Client: A threonine near the start of a target helix offers both its hydroxyl and its backbone for hydrogen bonding. What suits the site around it? The target is a Cellulomonas pyridoxamine 5'-phosphate oxidase family protein.

Target sequence: MTSALGESIWSQLAAATQTRTAFTLVQVGTAGPDGPQVRAMILRAVTAPHLFLATDRRTPKVAALLADPRIAITGWDPDQQVQLRLRGTAELVEDPTTLAQAWASFGPGTRALFTAPAPAGTPLSAAPGRDDAEPVERFGWLRVRVTEIDHLDLAGPEQRRHLLRQEDDWDPVPIVP

Starting 68-residue minibinder: MTSPEELFEKTKERLKKKGIELTDEQTKALKLFTEEMHDMFSKMFSEKILTVLVADMFMEIRLGLPVS

Consultant: That is Thr110, and the binder meets the site mainly through its second and third helices. All structures and binding effects here are computed predictions, not laboratory measurements.

Client: In the binder's second helix, Leu32 rests on the target's Pro108 and Ala112, and Met40 on its Arg20 and Ile42. How do you rate L32I/M40I?

Consultant: Harmful, the predictions suggest. No reliable bound structure emerges. Isoleucine branches close to the backbone and may fit this helix poorly, but neither substitution is isolated.

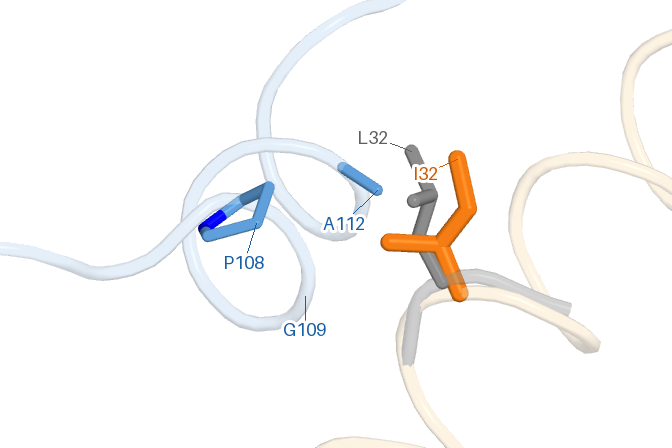
L32I near Pro108, Gly109 and Ala112, with the old side chain gray, the new one orange and target residues blue. The close-ups each come from a single predicted structure, whose polar contacts are dashed; the discussion ignores those that don't recur across predictions.

Client: Phe58, in the third helix, only grazes the target's Leu113. Is the F58L variant tighter or looser than the start?

Consultant: Looser, by prediction, with no dependable placement on the target. The ring may support the binder's own packing.

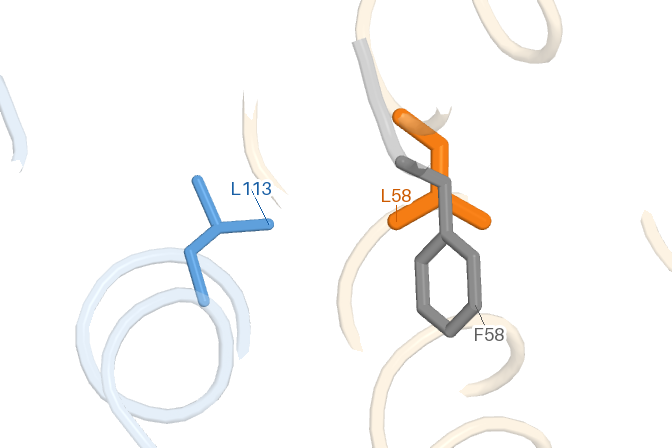
F58L beside the target's Leu113.

Client: A29E/F58I replaces that ring again, along with second-helix Ala29, which sits against the target's Ala112. Is binding gained or reduced?

Consultant: Predicted binding is reduced, and the new contacts are uncertain. Glutamate may crowd a small nonpolar contact, although losing Phe58 could be enough.

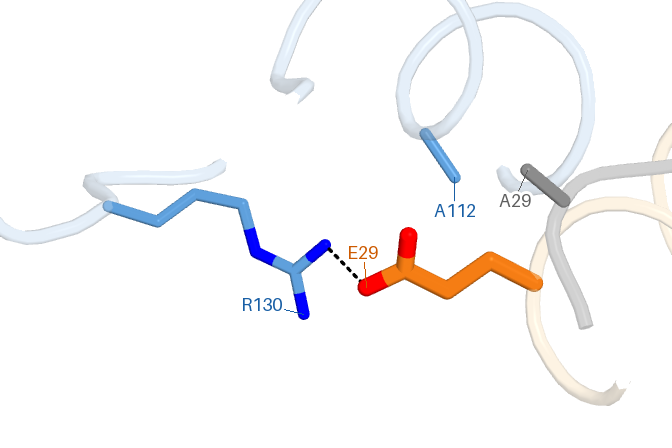
A29E with the target's Ala112 and Arg130.

Client: In the third helix, Leu53 brushes the target's Leu25 and Ala40. Binder Arg62 hydrogen-bonds to the target backbone at Ala112 and Thr115 and touches Leu113 and Ala116. Would you keep L53I/R62A?

Consultant: Keep it; modelled binding improves, making this the current lead. Ile53 settles against Leu25, while Ala62 retains only Leu113. Better nonpolar packing or removing a positive charge near the target's Arg138 may outweigh the lost hydrogen bonds.

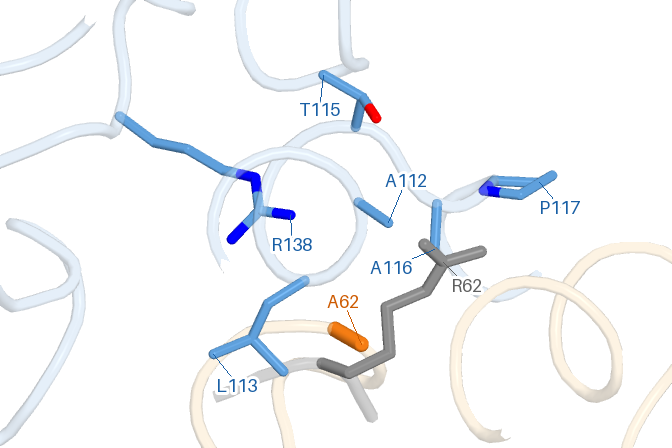
R62A among the target's Ala112, Leu113, Thr115 and Arg138.

Client: Second-helix Glu36 lies against the target's Gly107, Gly109 and Thr110, hydrogen-bonding to backbone there and to the threonine hydroxyl. Does E36S reduce affinity?

Consultant: Yes, computed affinity falls sharply, and no trustworthy complex remains. Serine is probably too short to reach those partners, and it lacks the negative charge that suits the start of a helix.

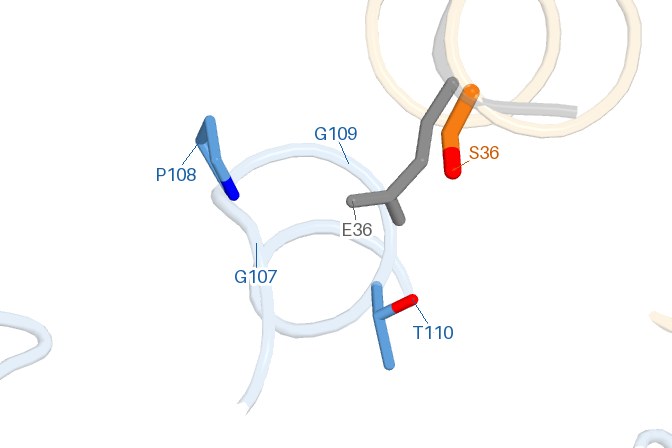
E36S facing the target's Gly107 through Thr110.

Client: Second-helix Phe33 covers the target's Gly109 and Leu113. Third-helix Ile61 meets its Asp56, Leu113 and Phe114, with a backbone hydrogen bond to its Arg138. How do you rate F33S/I61Y?

Consultant: Very harmful in the prediction, leaving the binder's position unresolved. Serine gives up nonpolar surface and tyrosine may be too bulky; either could spoil the packing around Leu113.

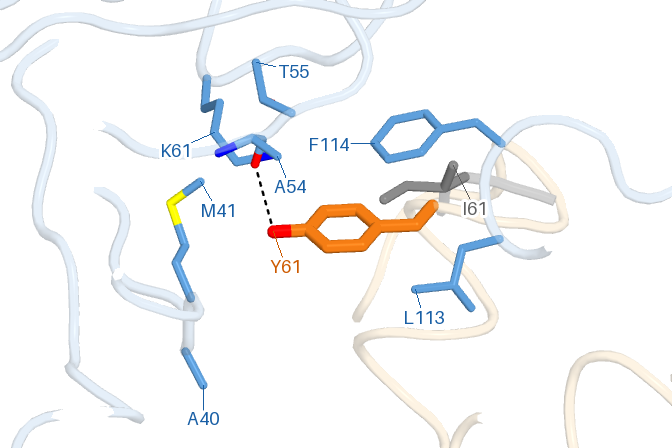
I61Y among the target's Met41, Lys61, Leu113 and Phe114.

Client: First-helix Thr11 has no lasting target contact, and second-helix Gln26 skims the target's Pro117. Is T11V/Q26H tighter or looser than the current lead?

Consultant: Tighter, as modelled, so both carry forward. His26 lies against Pro117, plausibly because a flat ring suits proline's surface. Val11 still makes no consistent contact, but might contribute through the fold.

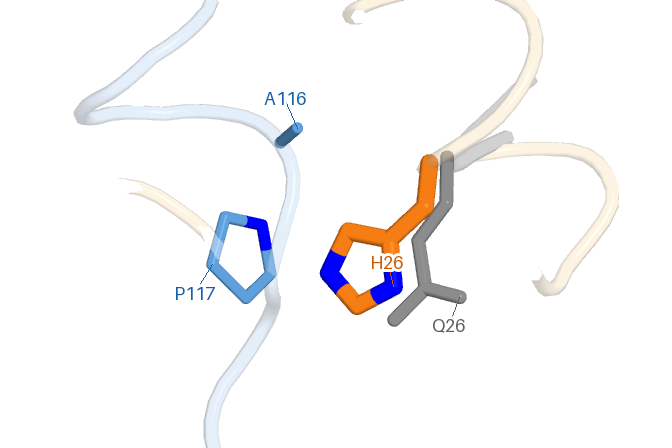
Q26H beside the target's Ala116 and Pro117.

Client: Binder Leu32 now only brushes the target's Gly109 and Ala112, and Ile53 its Leu25. Is binding gained or reduced with L32A/I53M?

Consultant: Reduced, the predictions say. Ala32 keeps those light contacts, Met53 presses on Leu25, and binder Met40 reaches the target's Thr24. These contacts don't explain the decline.

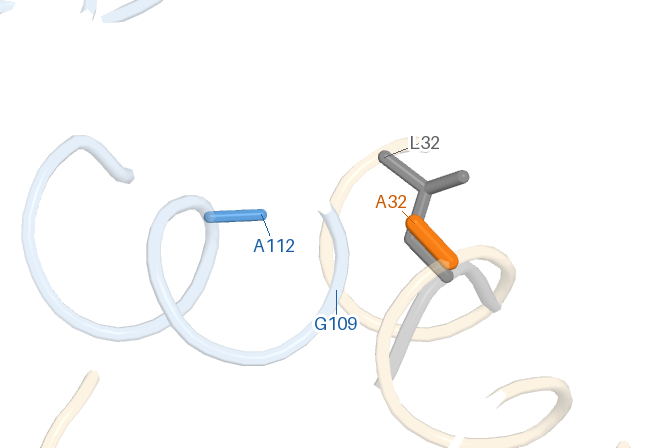
L32A near the target's Gly109 and Ala112.

Client: Second-helix Met37 touches the target's Ile42. Third-helix Glu60 touches its Thr59 and forms a salt bridge with its Lys61. Keep or drop M37Q/E60M?

Consultant: Drop it; expected binding suffers badly, with no credible bound arrangement. Methionine cannot form that salt bridge, and glutamine brings a polar group to a greasy contact. Either may be responsible.

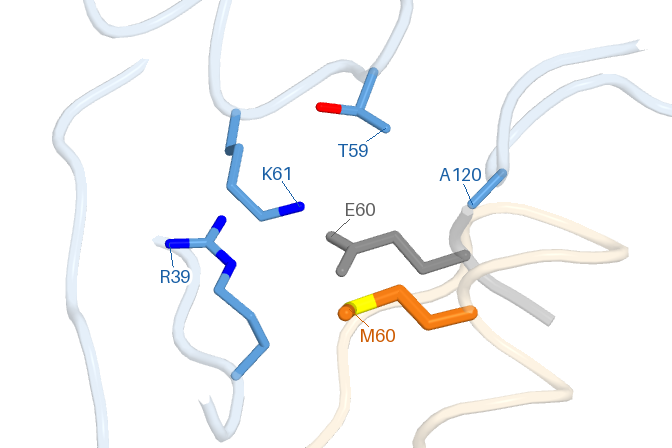
E60M with the target's Arg39, Thr59 and Lys61.

Client: Binder Met40 leans on the target's Arg20, and Phe45, in the binder's following loop, on its partner's Leu25. Does M40F/F45Y reduce affinity?

Consultant: No, predicted affinity increases, and this becomes the current lead. Both positions keep their partners, and binder Ile61 picks up the target's Asp56. A ring at 40 may offer arginine a broader surface, though Tyr45 could also account for the gain.

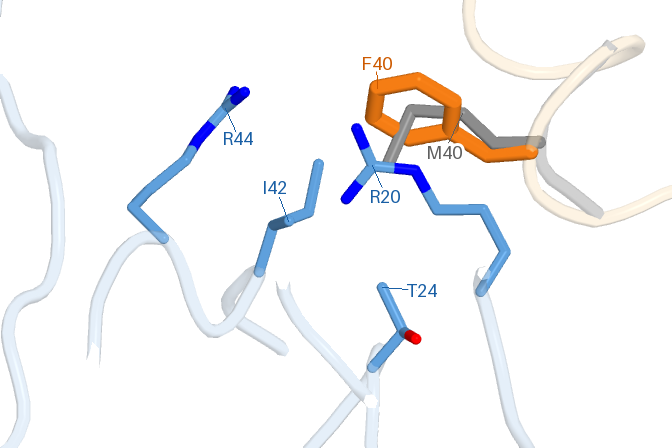
M40F among the target's Arg20, Thr24, Ile42 and Arg44.

Client: Binder Glu36 hydrogen-bonds to the target's Thr110 hydroxyl and the backbone of Gly109 and Thr110, while Phe40 rests on its Arg20. How do you rate E36D/F40M?

Consultant: Strongly harmful, by prediction. Asp36 still touches Gly109 and bonds to the hydroxyl, but loses the backbone bonds. Met40 stays on Arg20, and binder Ile53 leaves the target's Leu25. As with serine, short reach at 36 is a likely cause, though the ring at 40 goes too.

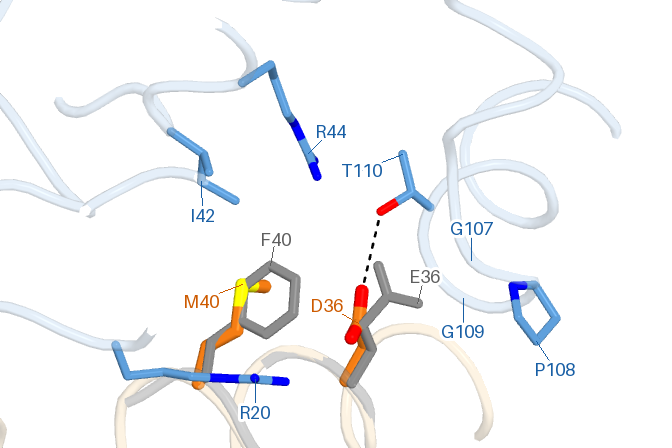
E36D/F40M with the target's Arg20, Gly109 and Thr110.

Client: Binder Tyr45 contacts the target's Leu25, and Ala62 its Leu113. Is Y45F/A62R, restoring the starting residues, tighter or looser?

Consultant: Looser, as computed. Phe45 keeps Leu25, and Arg62 regains its bonds to the target backbone but sits near the target's Arg138. Binder His26 and Ile61 lose Pro117 and Asp56 respectively. Charge repulsion is plausible, but cannot be separated from losing tyrosine's hydroxyl.

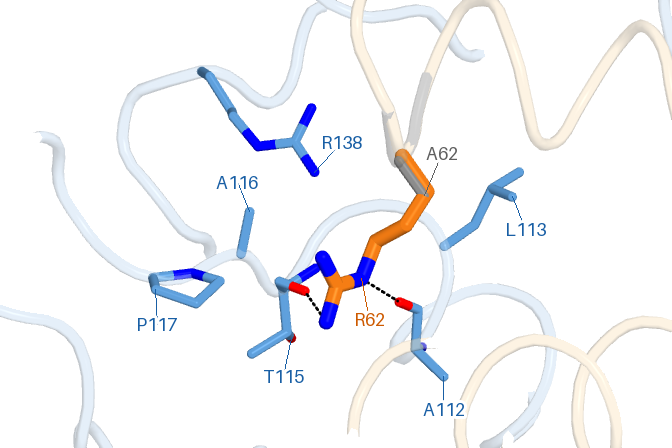
A62R among the target's Ala112, Leu113, Thr115 and Arg138.

Client: F40Y adds a hydroxyl to the ring lying on the target's Arg20. Is binding gained or reduced?

Consultant: Neither; predicted binding is about unchanged, so Phe40 stays. Tyr40 adds a hydrogen bond to Arg20, and binder His26 gains the target's Ala116, while Ile53 loses its hold on the target's Leu25. These shifts may cancel.

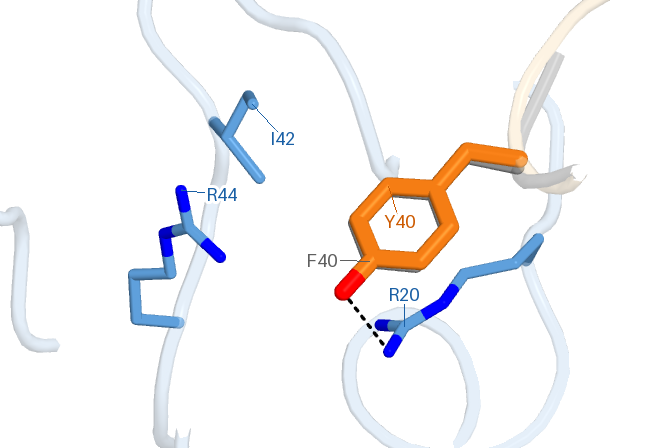
F40Y near the target's Arg20, Ile42 and Arg44.

Client: Val67, in the binder's tail, makes no persistent target contact. Would you keep V67P?

Consultant: Either way; modelled binding hardly shifts, and the current lead retains valine. Pro67 also stays clear of the target, which probably explains the tolerance, although binder His26 loses its packing against the target's Pro117.

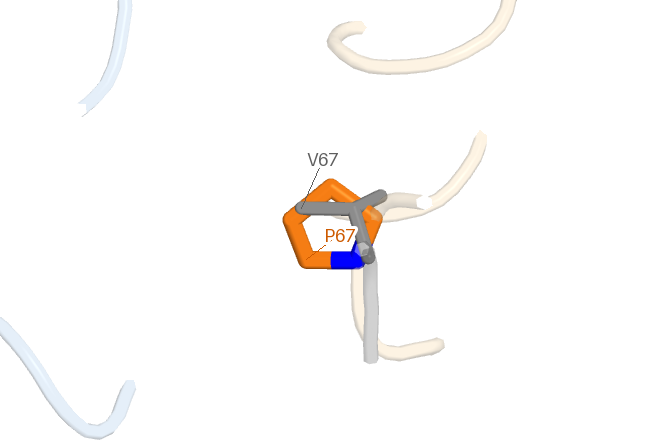
V67P, with no target residue near enough to draw.

Client: Third-helix Val52 likewise lacks a regular target partner. Does V52E reduce affinity?

Consultant: No, affinity is predicted to increase, so it carries forward. Glu52 finds no stable partner either, so contacts don't explain the gain. A charge may simply suit that surface better.

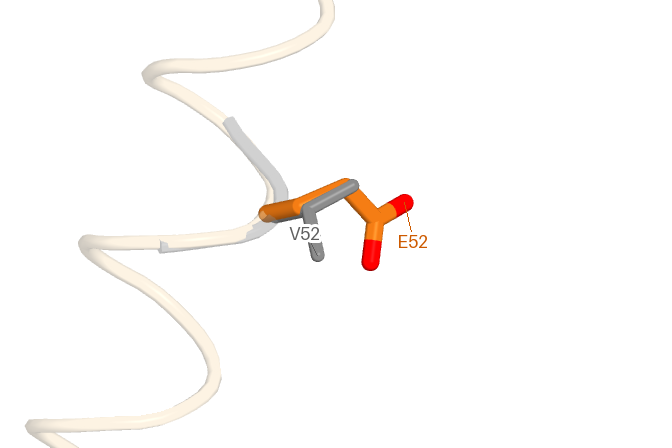
V52E, with no target residue close enough to show.

Client: Which design comes out best overall?

Consultant: The one carrying T11V/Q26H/M40F/F45Y/V52E/L53I/R62A. It is predicted to bind far better than the start, with a confidently modelled interface.

Final sequence: MTSPEELFEKVKERLKKKGIELTDEHTKALKLFTEEMHDFFSKMYSEKILTEIVADMFMEIALGLPVS

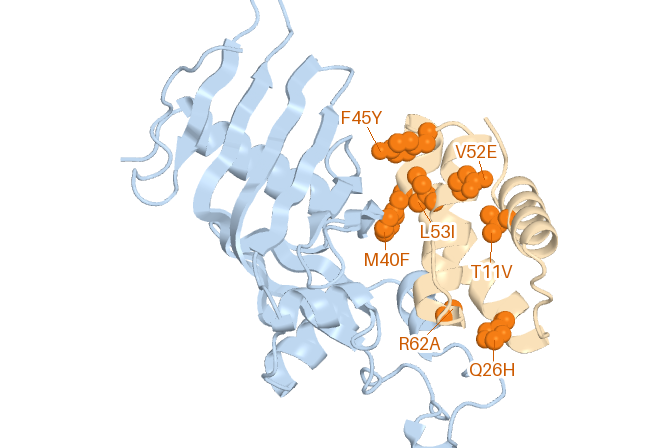
The final complex, with the target pale blue, the binder pale orange and side chains differing from the start as orange spheres.

Client: So what does this target want from a binder?

Consultant: The predictions favor glutamate at binder position 36, long enough to reach the backbone of the target's Gly109 and Thr110. They favor nonpolar Phe33, Phe58, Ile61 and Ala62 around the target's Leu113, with Met37, Phe41, Ile53 and Met57 over its Leu25 and Ile42 patch. Binder Glu60 pairs with the target's Lys61. Rings appear to suit the remaining contacts: His26 on the target's Pro117, phenylalanine or tyrosine at 40 on its Arg20, and Tyr45 on its Leu25. Away from the interface, glutamate is favored over valine at 52.

They argue against shortening Glu36 or making Phe58 aliphatic. Less certainly, because those substitutions come in pairs, they disfavor polar residues at 33 and 37, replacing Leu32, an uncharged 60, a bulky ring at 61, and arginine at 62 near the target's Arg138.